# Nanobody swaps against an HrcA protein

The target is the heat-inducible transcription repressor HrcA C-terminal domain-containing protein from the Parcubacteria group.

Target sequence: MLIIKMETRQQEILNLVIKEYSETAEPVGSQILVEKYKLDISPAPVRMEMVELSEGGYLNQPYTSAGRVPTDKAYRFFVDQLPPGQSFRQ

Starting nanobody, numbered sequentially along its chain: QWQLVESGGGLVQAGGSLRLSCTASGFTIRNYVMGWYRQTAGNEREWVAFILHKIPPLYADSVKGRFTISRDNAKNTVYLQMNSLKPEDTAVYYCAAIDFDNKGIVHWGQGTPVTVSS

Predicted complex (target, then binder):
């Protein structure tokens, strides 16, 4: 069985979906991520990564044509990626 | 300038309760994801809980149903209500502020020790 490790770009996109959804409680689309967070990639590749994240169980599309919302798996990943026992300075 | 100060730790019997407080100065907690971590001797800090803006709080599996995180924005304070405490909950508890806008930088408090005796 293949264990698929999430790529750095997918991690960034997932974190931004979590941030945006936590602030708005609205399903998140690729265009708002690119525009609001000034990503250096176009919305099409971002949307493809969001589809892959959904297939991996990290995002859910609550209805056809809706943006994506994080799943419990996404929140677990977010918590696990933060460095335990490390401090970042201002 | 920025400071997080935890309080409320102490010695408690198994099955007991404690309420931890974390008061921020130099910034407004309303603008941040706030949370609690804990650390036992010889181990890395372990995530306990996050309180988010418009969605429900998140908890580690080991504390679900026993711990409740809350905030009082007017007092610039985050709380951790710890019920049904077990000896395994013995740790130094740290308050954390997560700055998503600055690449997930975590600002830590100094910690408050909690000891749960059997």

All structures and binding outcomes here are computer predictions, not measurements.

## Candidate 1

Q: The starting nanobody is the first reference. What do the swaps L58V, G104L and I105Y do to it?

A: Predicted binding is about the same, so the reference stays. In CDR2, V58 keeps leucine's contact with target Y75. In CDR3, G104 only grazes target L82, whereas L104 rests against target N15, F78, Q81 and L82, and Y105 brushes target F88. The added contact brings no net gain.

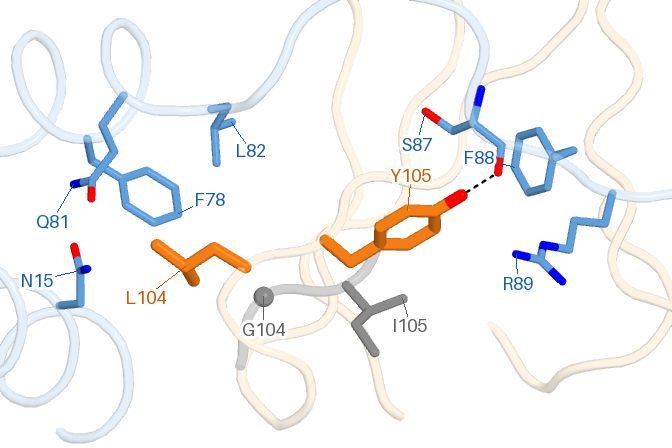
G104L and I105Y near target N15, F78, L82 and F88, with old side chains gray, new ones orange and target residues blue. Throughout, dashed lines are the polar contacts of just the one model drawn; the text counts only contacts that most of the models share.

## Candidate 2

Q: How does the nanobody fare with F50R, I98T and F100R?

A: It is predicted to bind far more weakly. The original residues together cover target F78, V79, L82 and K19, while the candidate has no reliable pose. Two charges and a hydroxyl probably suit this largely hydrophobic patch poorly.

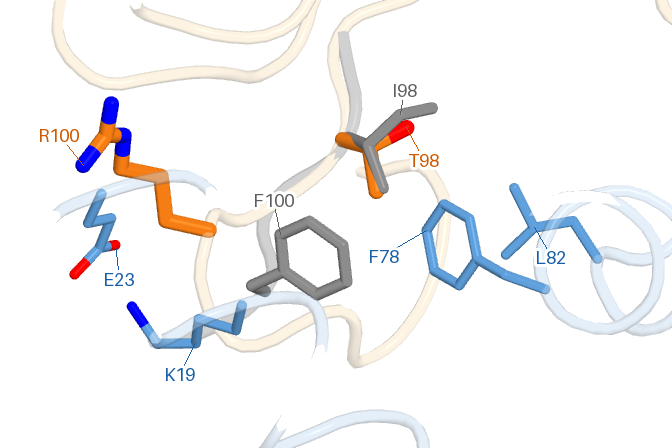
F100R and I98T, overlaid on the reference pose, near target K19, E23, F78 and L82.

## Candidate 3

Q: What follows from G104F and H107N in CDR3?

A: Predicted binding hardly changes. Like glycine, F104 only grazes target L82, and neither residue at 107 makes steady contact. Binder D101 and K103 gain contacts with target K19 and F78, respectively, but D101 also nears the like charge of target E23.

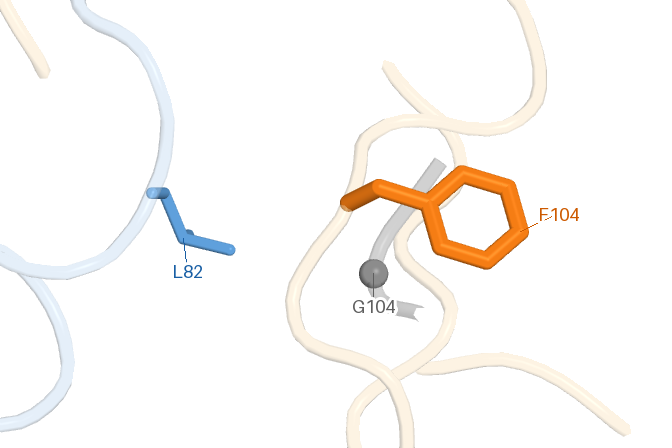
G104F beside target L82, with the old binder overlaid on the new pose.

## Candidate 4

Q: What happens with L58V, F100Y and I105A?

A: The candidate is predicted to bind more weakly. In the reference, L58 meets target Y75, F100 meets target K19 and F78, and I105 has no steady partner. The new pose is uncertain. Tyrosine's hydroxyl may fit poorly, but no swap is isolated.

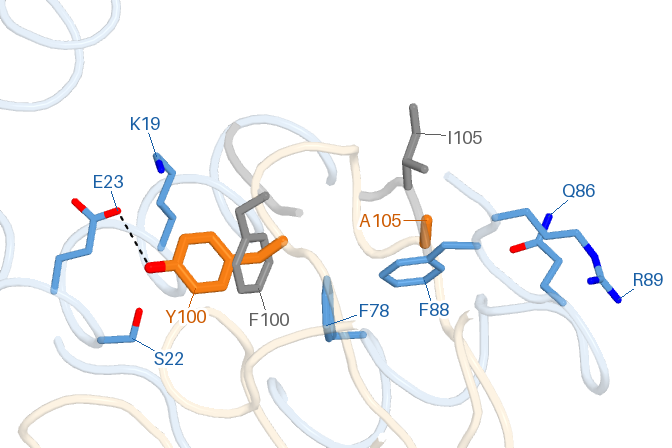
F100Y and I105A near target K19, F78, Q86 and F88.

## Candidate 5

Q: What does F100G do on its own?

A: Weaker binding is predicted, with no dependable pose. Glycine removes the side chain that lies against target K19 and F78, probably costing hydrophobic contact and perhaps loosening CDR3.

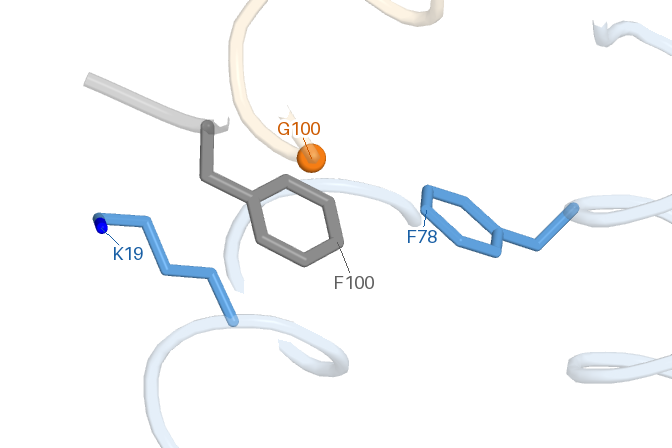
F100G beside target K19 and F78.

## Candidate 6

Q: How does F100I compare with the reference?

A: It is predicted to bind more tightly and becomes the reference. I100 keeps target K19 and F78 and adds N15. Binder D101 now rests on target K19, while binder K103 hydrogen-bonds to target Q11 and touches N15. The smaller, branched side chain may let CDR3 settle better against these helical residues.

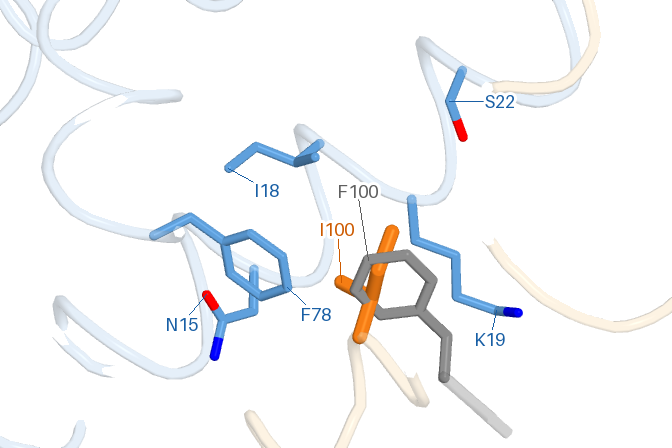
F100I among target N15, I18, K19, S22 and F78.

## Candidate 7

Q: What is the effect of I55Y, I100T and D101G?

A: This combination is predicted to bind more weakly. In the reference, CDR2's I55 touches target Y21, S22, A25 and Y75, while I100 and D101 share target K19. The candidate cannot be placed reliably, so crowding by tyrosine and loss of the negative charge are only possible causes.

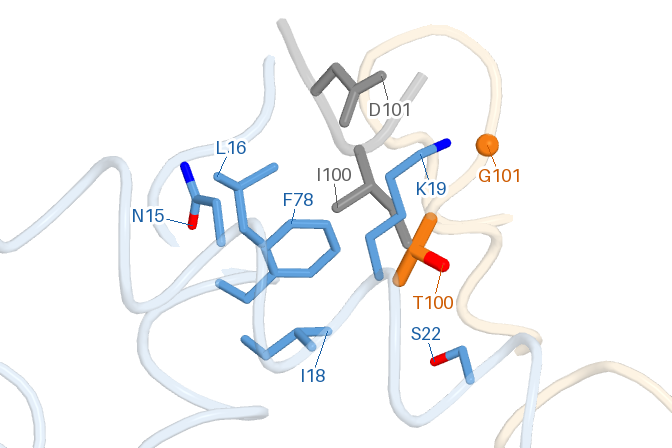
I100T and D101G near target N15, K19 and F78.

## Candidate 8

Q: What does K103R do in CDR3?

A: It leaves predicted binding about level and is not kept. Arginine, also long and positive, preserves the hydrogen bond to target Q11 and the contact with N15, and trades Q81 for F78. Binder I100 loses target N15 at no evident cost.

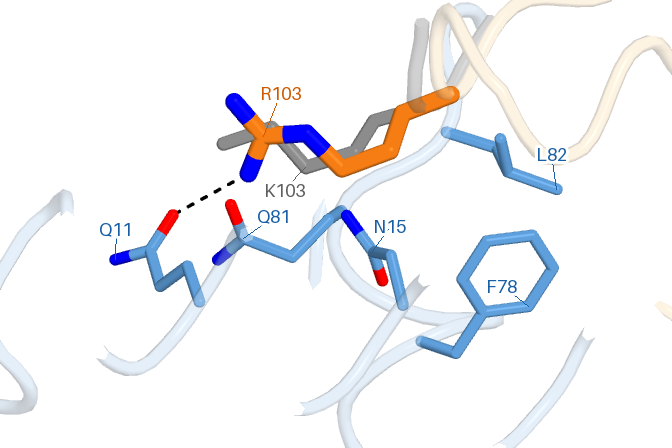
K103R near target Q11, N15, F78 and Q81.

## Candidate 9

Q: What comes of K54H, D101W and K103Q?

A: The nanobody is predicted to bind more weakly, and its pose shifts. In CDR2, K54 shares a backbone-to-backbone hydrogen bond with target S22 and touches E23 and T24. H54 bonds to the backbone of target S22 and E23 but leaves T24.

W101 still meets target K19, without an opposite charge, and Q103 loses lysine's contacts. Binder F50 and I98 also leave target F78, so the cost may be spread across the interface.

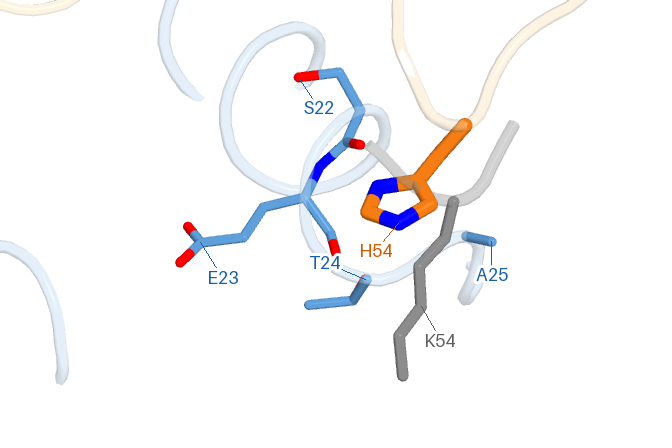
K54H beside target S22, E23, T24 and A25.

## Candidate 10

Q: How do L52T, D101S and K103E affect the design?

A: Much weaker binding is predicted. The reference sets L52 against target S22, D101 against target K19 and K103 against target Q11, N15 and Q81. No trustworthy pose emerges for the candidate. Removing one CDR3 charge and reversing another may upset these polar contacts.

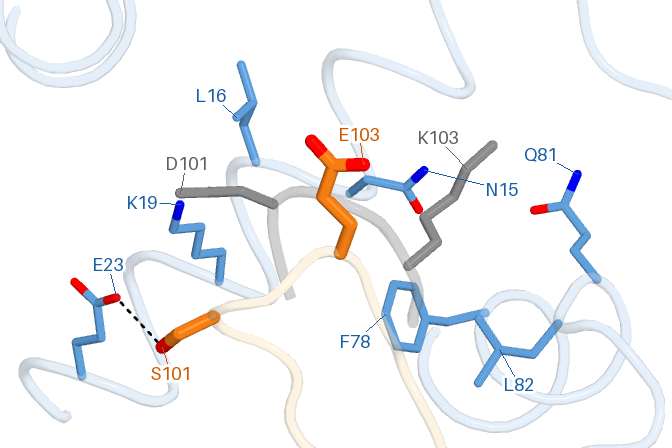
K103E and D101S near target N15, K19, E23 and Q81.

## Candidate 11

Q: What happens with I55V, K103R and G104Q?

A: The candidate is predicted to bind far more tightly, and all three swaps join F100I in the reference. V55 keeps target Y21, S22 and A25 but loses Y75. R103 keeps only target N15, and Q104, like glycine, just brushes target L82. These contacts do not explain the gain.

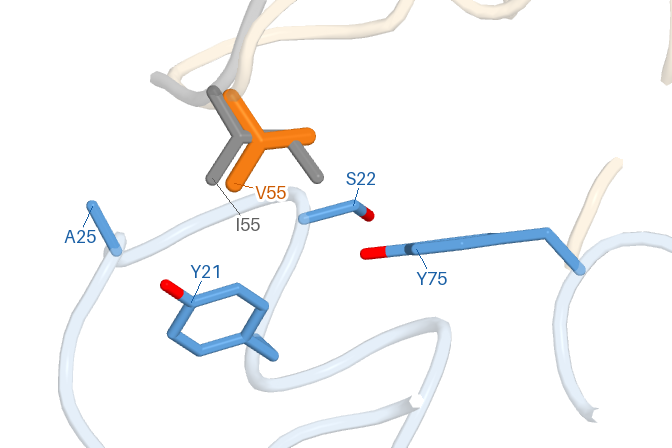
I55V among target Y21, S22, A25 and Y75.

## Candidate 12

Q: Where do L58Y, I100N and R103T leave the design?

A: It is predicted to bind much more weakly. Y58 still meets target Y75, but N100 loses target F78 and barely reaches K19, and position 103 trades target N15 for Q81. Binder D101 stops resting on target K19, though I105 gains target L82. A looser CDR3 or the bulk of Y58 could be responsible.

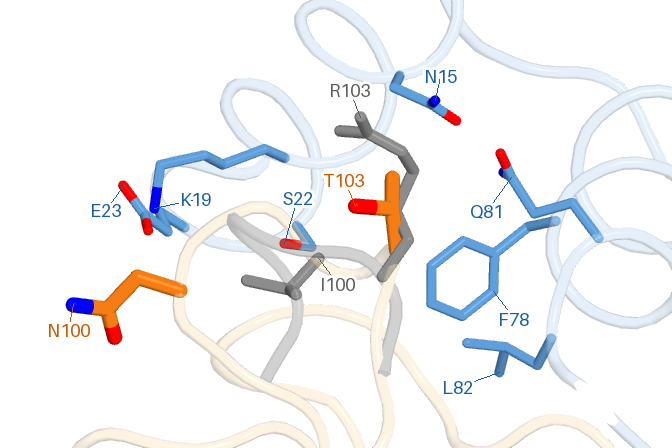
R103T and I100N near target N15, K19, F78 and Q81.

## Candidate 13

Q: What do L52F and H53G do in CDR2?

A: Predicted binding is far weaker. F52 extends beyond leucine's partner, target S22, to I18, Y75 and F78. G53 gives up histidine's contact with target E23 and only skims S22. That loss, or glycine's flexibility, may outweigh the ring's added contact.

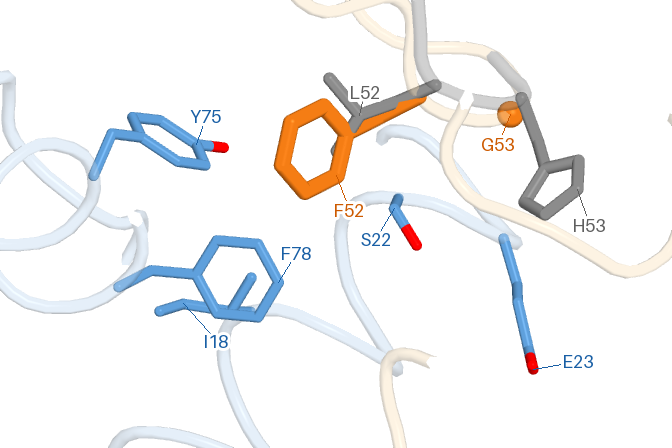
L52F and H53G near target I18, S22, E23, Y75 and F78.

## Candidate 14

Q: What is the effect of I100N alone?

A: Predicted binding is essentially unchanged, and I100 stays. N100 touches target F78 but loses K19, as does binder D101, and V55 leaves target A25. A polar residue is thus tolerated here, so I100N alone does not account for candidate 12.

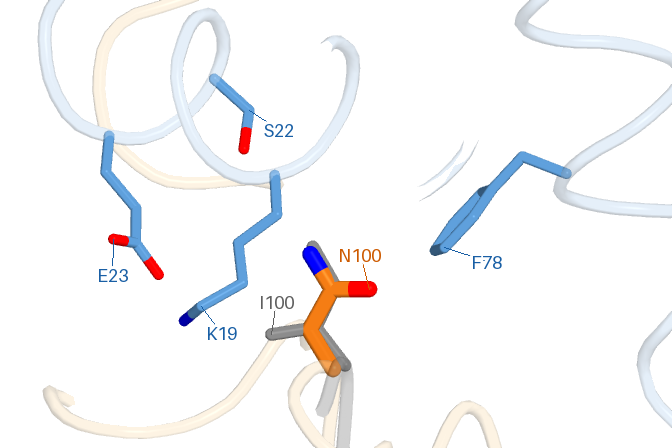
I100N near target K19, S22, E23 and F78.

## Candidate 15

Q: How does the nanobody fare with L52F and L58I?

A: It is predicted to bind more tightly, and both swaps enter the reference. F52 keeps target S22 and adds Y75 and F78, while I58 retains target Y75. Packing among aromatic rings is a plausible cause, though neither swap is isolated. The result also casts suspicion on H53G in candidate 13.

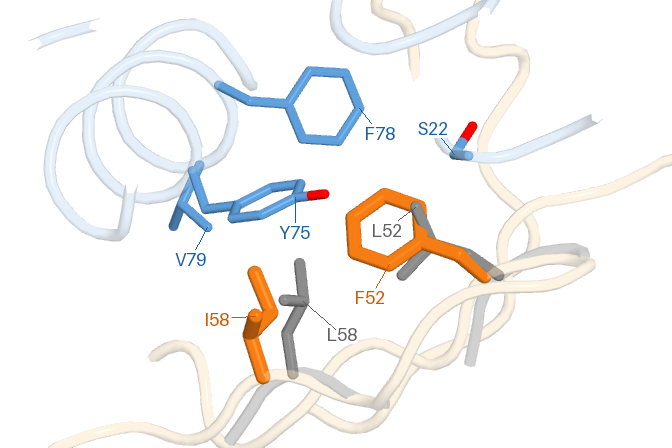
L52F and L58I near target S22, Y75, F78 and V79.

## Candidate 16

Q: What follows from I100L and D101N?

A: The candidate is predicted to bind more weakly. L100 keeps target K19 and F78, but neutral N101 offers K19 a hydrogen bond in place of a salt bridge. Binder F50 also loses target F78, amid other small rearrangements. The lost charge pairing may matter, as may leucine's different shape.

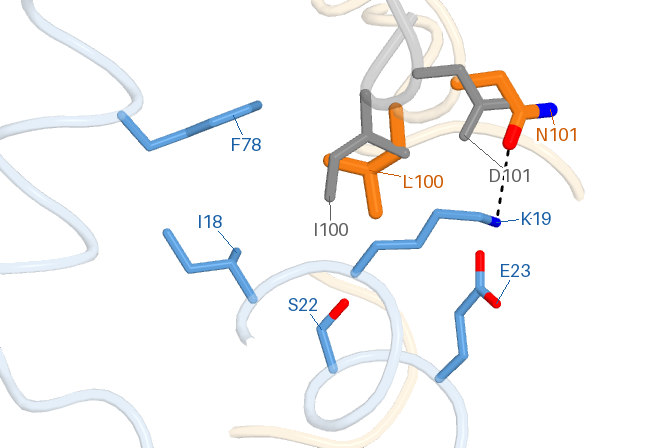
I100L and D101N near target I18, K19, E23 and F78.

## Candidate 17

Q: What comes of R30S, I58V and I100F?

A: Binding is expected to be weaker. CDR1 position 30 has no steady partner either way, and V58 keeps target Y75. F100 adds target N15 and I18, and binder K64 and R103 gain salt bridges to target D72 and E7, but D101 stops resting on target K19. Together with candidate 6, this suggests that the ring fits less well than isoleucine despite its reach.

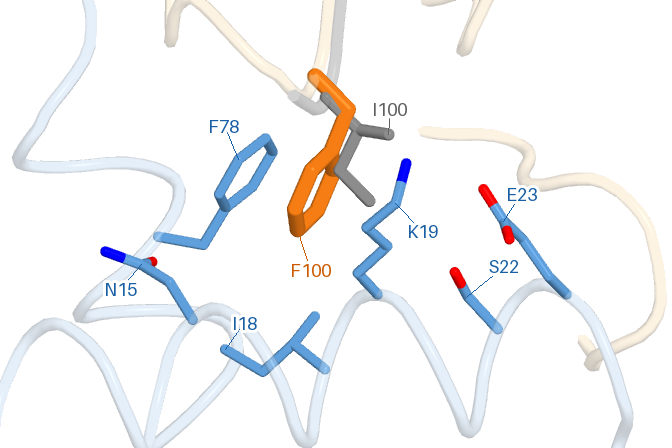
I100F among target N15, I18, K19 and F78.

## Candidate 18

Q: How do V55L, I98L and R103K compare with the reference?

A: Far weaker binding is predicted. L55 keeps valine's partners, and L98 adds target F78 to L82. In this reference, R103 forms a salt bridge with target E12, hydrogen-bonds to Q81 and touches N15, whereas K103 meets only target F78.

Binder F50 and F52 both lose target F78, and K54 loses its backbone bond to target S22. Even conservative swaps can apparently combine to unseat their neighbors.

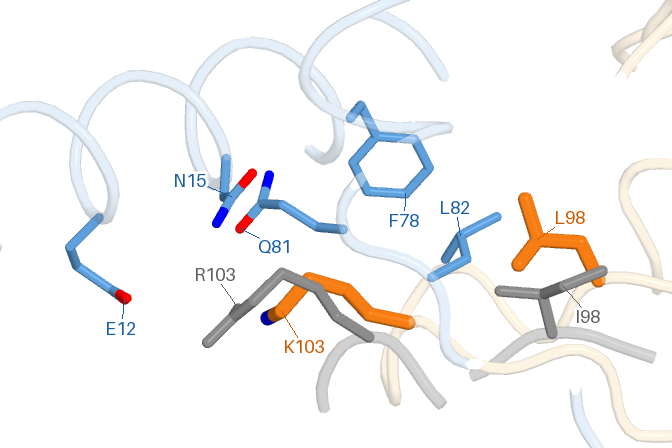
R103K and I98L near target E12, N15, F78, Q81 and L82.

## Candidate 19

Q: What does V55I do on its own?

A: Predicted binding is about the same, and V55 stays. Isoleucine keeps target Y21, S22 and A25 and adds Y75, while binder W108 loses target G85. This suggests that I55V alone does not explain candidate 11, although the surrounding sequence differs.

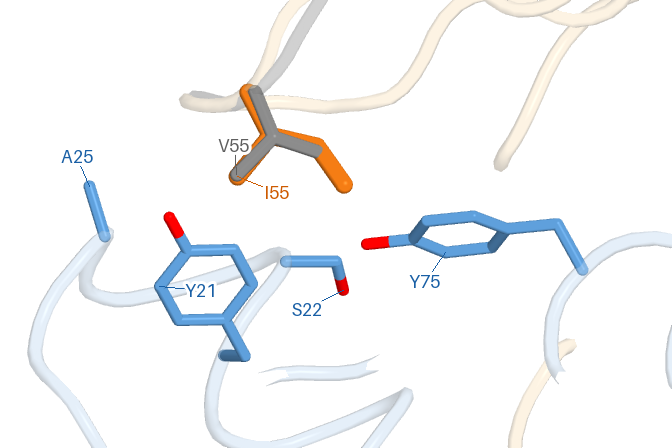
V55I among target Y21, S22, A25 and Y75.

## What this target wants

The best design is candidate 15, which carries L52F, I55V, L58I, F100I, K103R and G104Q. Its interface is modelled with confidence, and it is predicted to bind far more tightly than the start.

Final sequence: QWQLVESGGGLVQAGGSLRLSCTASGFTIRNYVMGWYRQTAGNEREWVAFIFHKVPPIYADSVKGRFTISRDNAKNTVYLQMNSLKPEDTAVYYCAAIDIDNRQIVHWGQGTPVTVSS

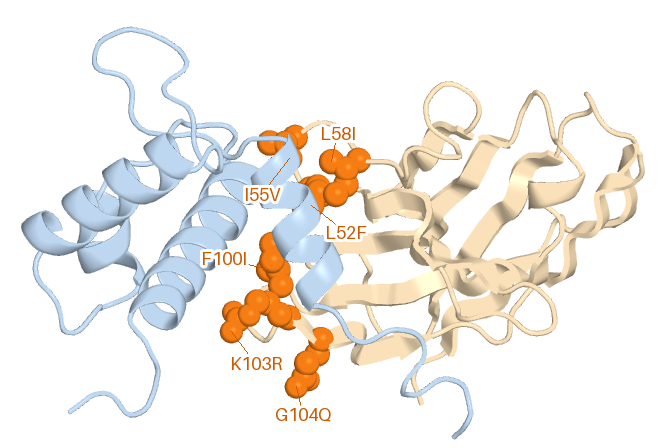
The final complex, with the target pale blue, the binder pale orange and side chains that differ from the start as orange spheres.

The predictions favor hydrophobic cover over target Y75, F78, V79 and L82, supplied by the binder's aromatic W47, F50 and F52 and aliphatic I58, I98 and I100. At 100, isoleucine does better than phenylalanine, asparagine is tolerated and glycine is disfavored. Beside target Y21 to A25, the favored designs keep binder K54, with its backbone hydrogen bond, and valine or isoleucine at 55.

The best model also pairs charges, binder D101 with target K19 and binder R103 with target E12. Q104 accompanies a large predicted gain, but its role is unclear.

The predictions disfavor combinations that put arginines on the hydrophobic patch, remove the charge at 101, remove or reverse it at 103, or place glycine at 53, though none of these is tested alone. Extra contacts do not by themselves mean tighter predicted binding, especially when neighboring residues lose theirs.